# Designing a nanobody against NrdH-redoxin

The target is NrdH-redoxin from Actinomycetota: MSPLLRRKSPEPADRTVTLVAKPGCHLCDEAREVIVRVTAELGAAFEEKDITQDEELYRRYWEQIPVTLVDGRQHDFWRVDESRLRKALGA

The starting nanobody, numbered sequentially along its chain, is: QVQLVESGGGLVQAGGSLRLSCAASGATSSLIDIDWFRQAPGKEREFVAAVEWSDGSTTYLPSVKGRFTISRDNAKNTVYLQMSSLKPEDTAVYYCGGRADSSGGGYEQSVYWGQGTQVTVSS

A model of the two together, with the target as the first chain:
């Protein structure tokens, strides 16, 4: 099967979940636990960004942390629901 | 738009109790939940408790679980934080914050904040 001929929705393994967070944040720890478990199970990529290390991220997200992004688009903030995250990833 | 107004703060002795209120008005049908946060002098704002607007389910910061109770009165569009067994460490400005979804599908969430109410717990 050629990648150039593929025309289906992104698979979970092709998706990236980004947690926008900061150190010492209880809600961030709870969100991370859910995200890490779901992405490991589905094979999606996980990355984390620290708003204290990026002035643009801080300015954009400081009131909403933790923020969950799926392929760069905001999915949830403060909390993440496992069922909603699985659906956003195509599962 | 949603407006949130806190009330009920004050000075209380350690071991005492206090009840905070957060009155919501405006487009309250768009609310997903109401959270309580607090900010002590020189510290960053931290989560305390939340209640889901649709089904009333609750979440608590572990250090307040069992001492604080969040509840709501849908008829008054008001959320309460009952604080018991208060400690000097609970001294902070308490803010209510709301998550709202104007799209109906969860894709356009916004945050709204009240002005804050001071809680001071003396030893």
């Amino acid at each position: 099967m050629s990648p150039l001929l593929r025309r289906k929705s992104p698979e979970p393994a092709d998706r990236t979940v980004t947690l926008v967070a900061k150190p010492g944040c209880h809600l961030c720890d709870e969100a991370r636990e859910v995200i890490v478990r779901v992405t490991a199970e589905l094979g999606a990529a996980f990355e984390e960004k620290d708003i204290t290390q990026d002035e643009e991220l801080y300015r954009r997200y400081w009131e909403q942390i933790p923020v969950t992004l799926v392929d760069g688009r905001q999915h949830d903030f403060w909390r993440v629901d496992e069922s909603r995250l699985r659906k956003a990833l195509g599962a | 738009q949603v407006q949130l107004v806190e009330s009920g703060g004050g000075l209380v002795q350690a071991g005492g109790s206090l009840r905070l209120s957060c009155a919501a008005s405006g487009a309250t049908s768009s609310l997903i939940d109401i959270d309580w946060f607090r900010q002590a002098p020189g510290k960053e704002r931290e989560f305390v408790a939340a209640v889901e607007w649709s089904d009333g389910s609750t979440t608590y910061l572990p250090s307040v679980k069992g001492r604080f109770t969040i509840s709501r009165d849908n008829a008054k569009n008001t959320v309460y934080l009952q604080m018991s067994s208060l400690k000097p460490e609970d001294t902070a400005v308490y803010y209510c914050g709301g998550r709202a979804d104007s799209s109906g599908g969860g894709y356009e969430q916004s945050v709204y904040w009240g002005q804050g109410t001071q809680v001071t717990v003396s030893s």

All structures and effects on binding are a model's predictions, presumably reasonable guesses but not measurements.

## Around the target's Arg79 and Phe77

Trial 1. In the binder's CDR2, Ala50 grazes target Arg79, while Glu52 has no lasting contact. What do A50V and E52M do to the starting design?

Result: Predicted binding is improved, and this variant becomes the reference. Val50 rests against Arg79 and Met52 brushes it. Valine probably fills space beside the arginine, though either mutation could be responsible.

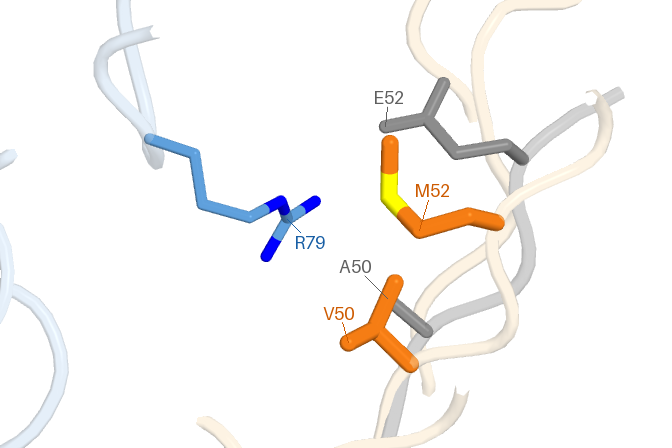
A50V and E52M beside target Arg79, with old side chains in gray, new ones in orange and target residues in blue. Throughout, dashed lines are the polar contacts of just the one model drawn; only those that persist from model to model count as bonds in the text.

Trial 2. Val50 leans on target Arg79, and Gln109 in CDR3 hydrogen-bonds to target Asp76 while lying against Phe77. How does V50A with Q109I fare?

Result: The modelled interaction gets much weaker. Ala50 only skims Arg79, and Ile109 keeps the Phe77 contact but cannot hydrogen-bond to Asp76. Both losses may matter.

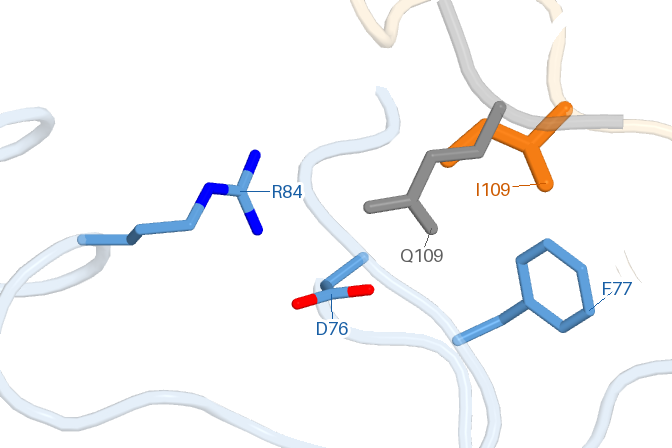
Q109I with target Asp76, Phe77 and Arg84.

Trial 3. Asp35 in CDR1 forms a salt bridge with target Arg79 and touches Trp78, while Val111 in CDR3 meets target Phe77 and Trp78. What follows from D35G and V111S?

Result: The calculation strongly disfavors the pair and finds no reliable placement for the binder. Removing both a charge partner and nonpolar cover for the aromatic rings is a plausible cause.

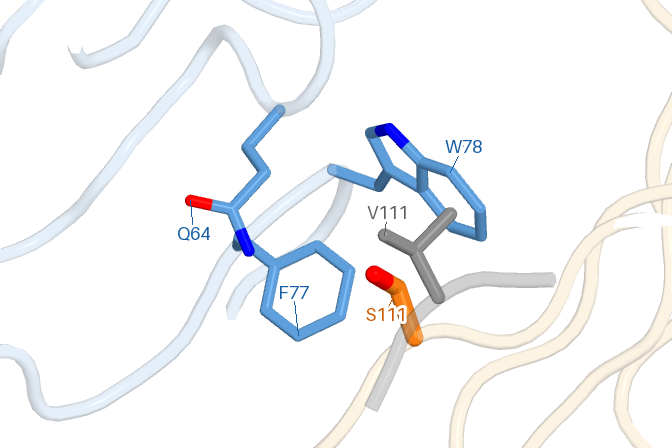
V111S near target Gln64, Phe77 and Trp78.

Trial 4. Val50 contacts target Arg79, and Gln109 contacts target Asp76 and Phe77. What if both become acidic, through V50D and Q109D?

Result: This variant is predicted to bind far more weakly, with no dependable binding geometry. Asp109 might repel Asp76, and Asp50 could crowd negative charge near the binder's Asp35.

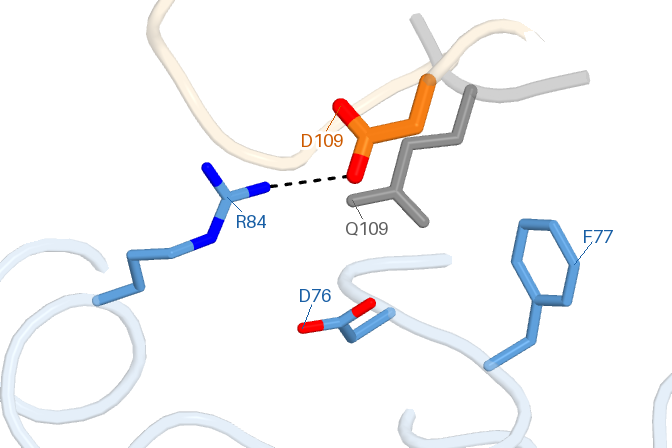
Q109D with target Asp76, Phe77 and Arg84.

## The target strand and loop from Asp76 to Arg79

Trial 5. Ile34 makes no steady contact, whereas its neighbor Asp35 engages target Trp78 and Arg79. What is the effect of I34V and D35T?

Result: Predicted binding is greatly reduced, and the model cannot settle on a complex. Neutral threonine cannot keep the salt bridge, although Val34 could also disturb the nanobody's own core.

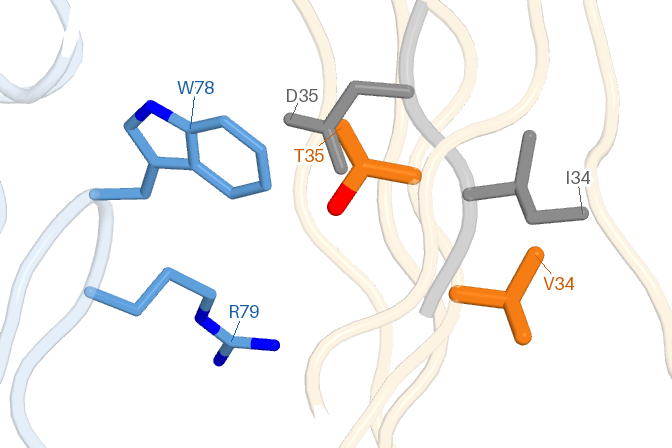
I34V and D35T near target Trp78 and Arg79.

Trial 6. Asp35 pairs with target Arg79. Arg99 in CDR3 forms a salt bridge with target Asp76, hydrogen-bonds to the Phe77 backbone and lies against Phe77 and Trp78, despite the like charge of nearby Arg79. What happens with D35E and R99K, which preserve both charges?

Result: The variant is far inferior by the score, and its docking is uncertain. Charge alone seems insufficient: glutamate is longer than aspartate, and lysine lacks arginine's flat head with its several hydrogen-bond donors.

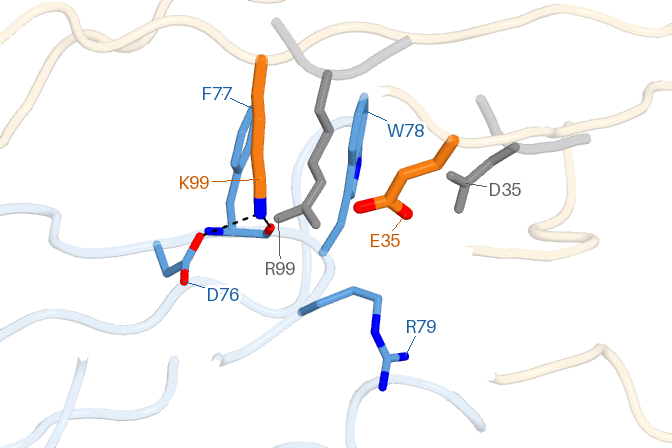
D35E and R99K with target Asp76, Phe77, Trp78 and Arg79.

Trial 7. Asp35 has polar contact with target Arg79, as Gln109 has with target Asp76. How does the binder respond to D35T and Q109I?

Result: The modelled interaction weakens sharply. Thr35 just reaches Trp78 and Ile109 still meets Phe77, but the salt bridge and hydrogen bond are gone. The remaining nonpolar contact apparently cannot compensate.

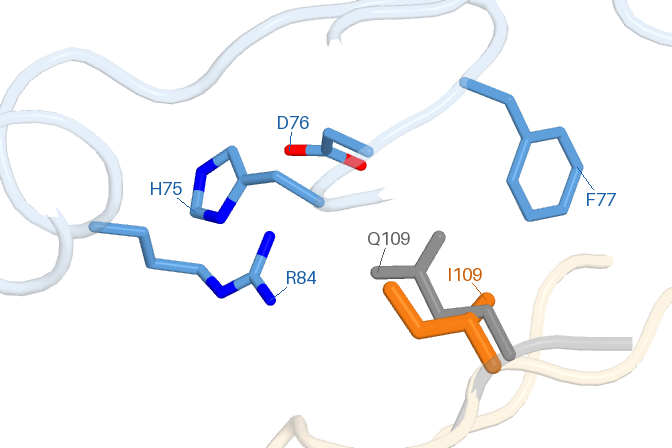
Q109I beside target His75, Asp76, Phe77 and Arg84.

Trial 8. Val50 sits against target Arg79, and Gln109 against target Asp76 and Phe77. What comes of V50R and Q109Y?

Result: Much weaker binding is predicted, and no trustworthy arrangement emerges. Arg50 would bring positive charge toward Arg79, and tyrosine may be too bulky to reproduce glutamine's hydrogen bond.

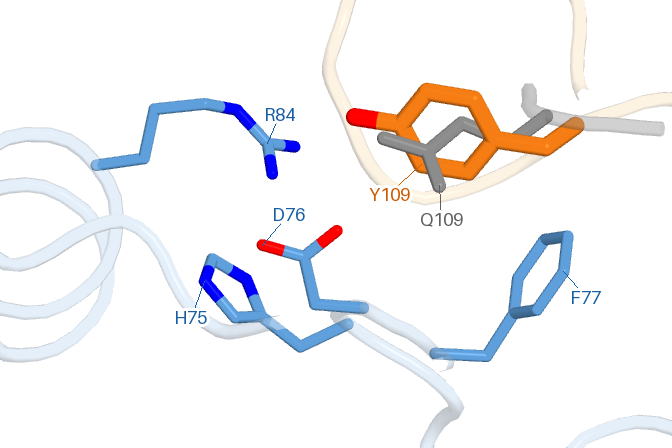
Q109Y laid onto the reference pose, with target His75, Asp76, Phe77 and Arg84.

Trial 9. Arg99 spans target Asp76, Phe77 and Trp78, while Ser110 lightly touches Phe77. How do R99D and S110L change the picture?

Result: They are heavily disfavored by the calculation, leaving the binder's position unresolved. Reversing the charge at 99 probably turns attraction to Asp76 into repulsion. The leucine's share is unknown.

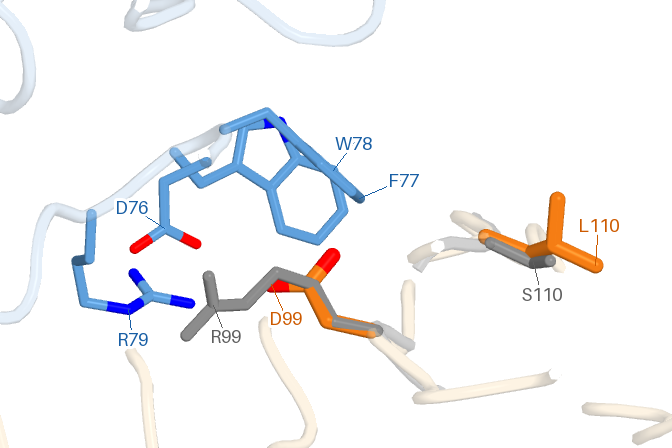
R99D and S110L laid onto the reference pose, with target Asp76, Phe77, Trp78 and Arg79.

Trial 10. Gly98 grazes target Trp78, next to Arg99 and its salt bridge with target Asp76. What if G98R and R99N shift the arginine back one position?

Result: Predicted binding drops steeply, with no convincing complex. Adjacent side chains in an extended chain usually point opposite ways, so Arg98 is unlikely to take over, and Asn99 is short and uncharged.

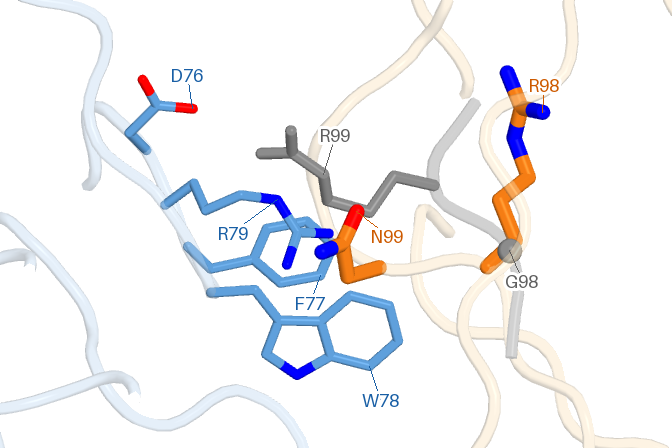
G98R and R99N laid onto the reference pose, with target Asp76, Phe77, Trp78 and Arg79.

Trial 11. Asp35 meets target Trp78 and Arg79, and Ser110 brushes target Phe77. What do D35E and S110L do with Arg99 left in place?

Result: The pair is far inferior by the score and cannot be docked reliably. Glutamate may overshoot the spot that aspartate fits, but leucine could also crowd the interface or reshape CDR3.

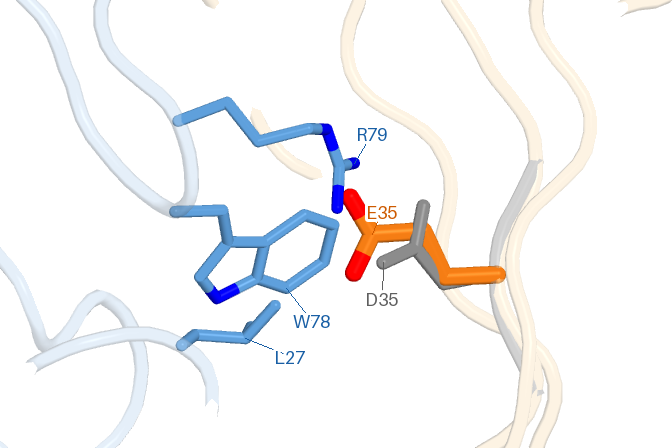
D35E laid onto the reference pose, with target Leu27, Trp78 and Arg79.

Trial 12. Arg99 and Gln109 both contact target Asp76 and Phe77. How does R99Y with Q109N compare?

Result: The modelled interaction becomes far weaker and its geometry doubtful. Tyrosine offers no positive charge and asparagine has less reach than glutamine, so Asp76 may lose both partners.

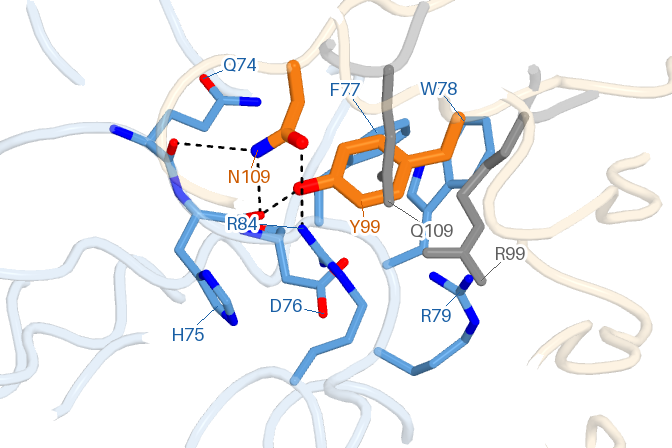
R99Y and Q109N with target Gln74, His75, Asp76, Phe77, Trp78, Arg79 and Arg84.

## The CDR loops and the surrounding surface

Trial 13. Val50 rests on target Arg79, and Gly106 in CDR3 skims target Arg84. What happens when V50W and G106W add two large rings?

Result: Predicted binding is much reduced, without a credible pose. Trp50 may not fit where valine does, and replacing glycine could restrict the bends available to CDR3.

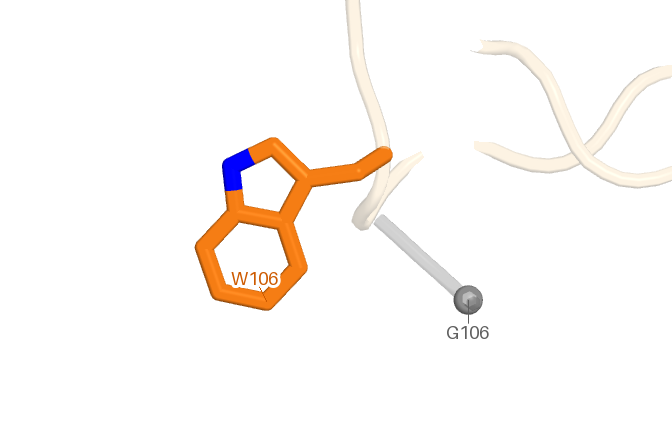
G106W laid onto the reference pose, with no target residue close enough to be drawn.

Trial 14. Met52 brushes target Arg79, and Val111 lies against target Phe77 and Trp78. What do M52N and V111W bring?

Result: This variant is predicted to bind more tightly and becomes the reference, retaining Val50. Asn52 has no steady contact. Trp111 gives up Trp78 but keeps Phe77, reaches Gln64 and hydrogen-bonds to Glu63 in a target helix. Its broad ring and NH donor probably explain the gain, though the two mutations are not tested apart.

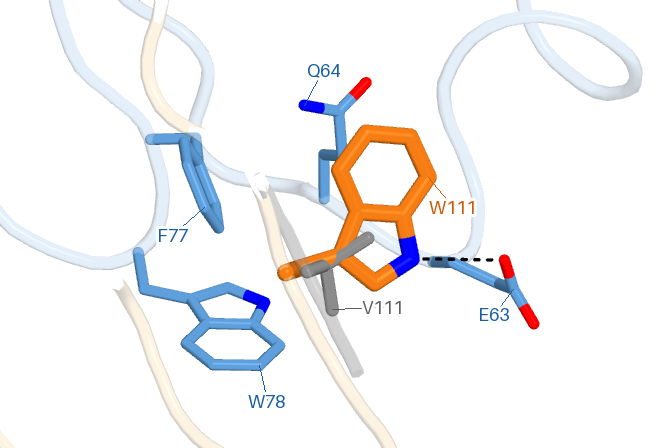
V111W with target Glu63, Gln64, Phe77 and Trp78.

Trial 15. Asp33 in CDR1 forms a salt bridge with target Arg79, which Val50 also touches. Where do D33R and V50W lead?

Result: The calculation strongly disfavors them, and the binder has no well-defined placement. Arg33 would face a like charge, while Trp50 may again be too large.

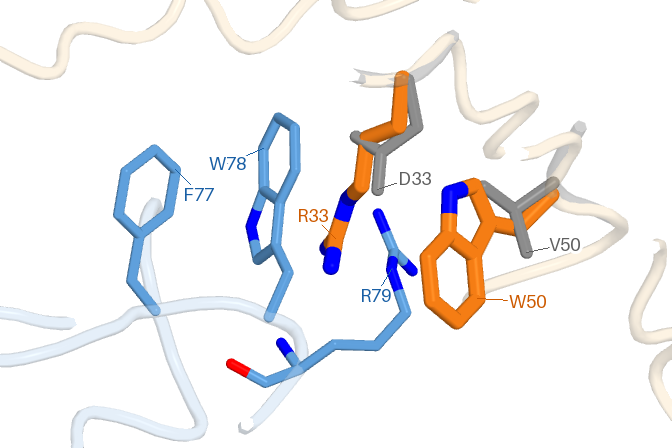
D33R and V50W laid onto the reference pose, with target Phe77, Trp78 and Arg79.

Trial 16. Gln109 hydrogen-bonds to target Asp76 and Trp111 to target Glu63, and both touch Phe77. What is the effect of Q109I and W111I?

Result: The variant is predicted to bind more weakly. Both isoleucines contact Phe77, and Ile111 also meets Gln64 and Trp78, but both hydrogen bonds disappear. This acid-bordered patch seems to prefer side chains that also offer a donor.

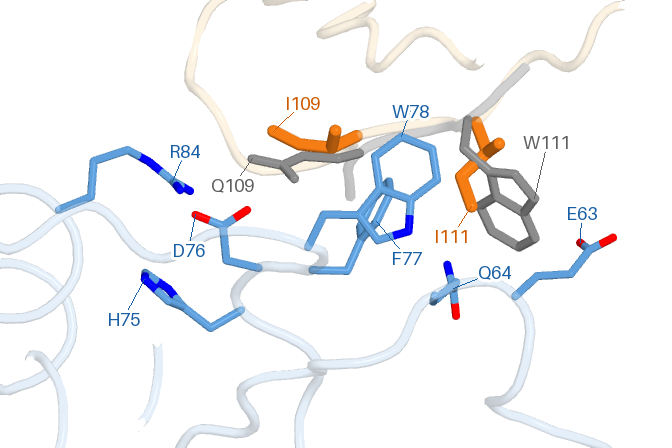
Q109I and W111I with target Glu63, Gln64, His75, Asp76, Phe77, Trp78 and Arg84.

Trial 17. Neither Ser54 in CDR2 nor Tyr107 in CDR3 holds a steady contact with the target. What do S54I and Y107E do?

Result: Predicted binding is essentially unchanged, so the reference stays. The new residues form no lasting contacts either, which probably explains why such different chemistry is tolerated.

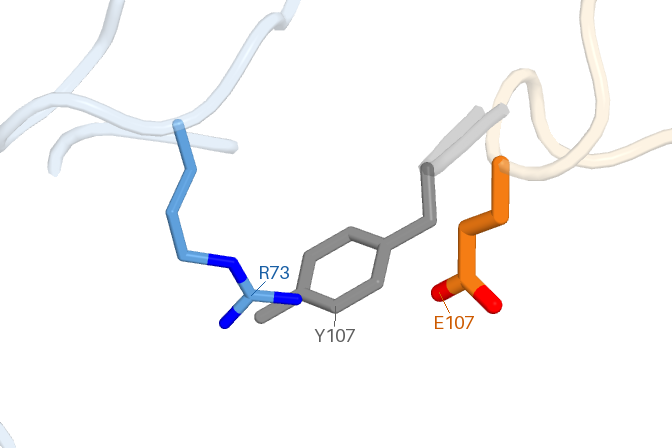
Y107E with target Arg73.

Trial 18. Asp35 still pairs with target Arg79, and Gln109 with target Asp76. How do D35T and Q109I fare now that the reference carries Asn52 and Trp111?

Result: The modelled interaction is again far weaker, this time with no reliable pose. Trp111 apparently cannot offset the removal of these polar partners.

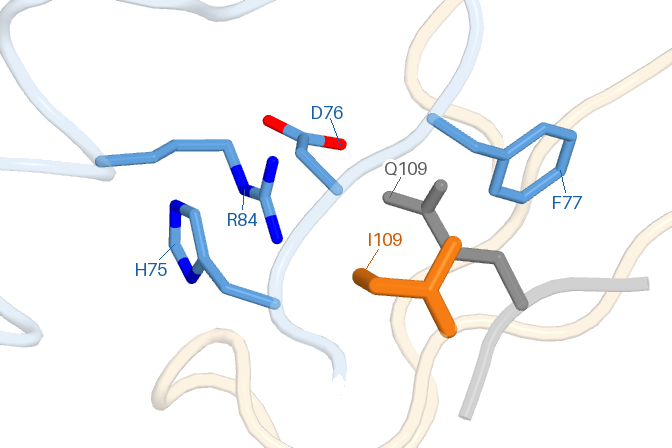
Q109I near target His75, Asp76, Phe77 and Arg84.

## What this target wants from a binder

The best design comes from trial 14 and carries A50V, E52N and V111W relative to the start. It is predicted to bind far more tightly than the starting nanobody, with a confidently modelled interface.

Its sequence is: QVQLVESGGGLVQAGGSLRLSCAASGATSSLIDIDWFRQAPGKEREFVAVVNWSDGSTTYLPSVKGRFTISRDNAKNTVYLQMSSLKPEDTAVYYCGGRADSSGGGYEQSWYWGQGTQVTVSS

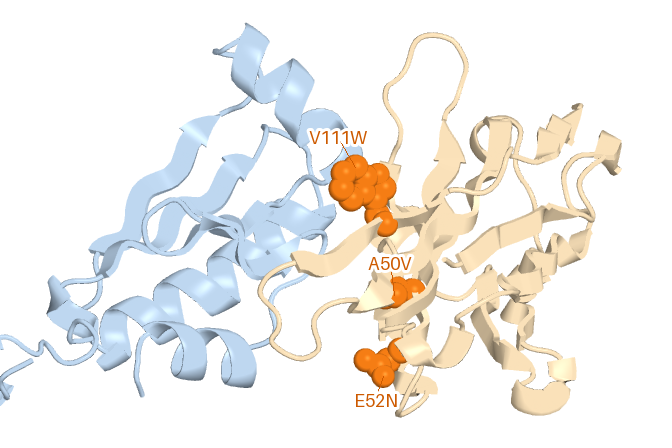
The whole final complex, with the target in pale blue, the binder in pale orange and side chains that differ from the start as orange spheres.

The predictions favor a close match to the target's stretch from Asp76 to Arg79. Target Arg79 suits aspartates at binder positions 33 and 35, with a compact nonpolar valine at 50. Target Asp76 and Phe77 suit Arg99 and Gln109, which combine hydrogen-bond donors with surface contact. Tryptophan at 111 extends that pattern to target Glu63 and Gln64.

The framework contributes too, although no trial varies these contacts. Binder Phe37, Phe47, Leu61 and Pro62 together cover target His26, Leu27 and Trp78. Binder Glu44 pairs with target Lys22 and Tyr58, and binder Trp113 meets target Glu63 and Trp78.

Since every trial pairs mutations, individual preferences remain inferences. The calculations argue against replacing Asp35 or Arg99, even with the same charge, against reversing the charge at 33, against charged or bulky residues at 50, and against trading the donors at 109 and 111 for purely nonpolar side chains. Positions 54 and 107 appear to leave more freedom.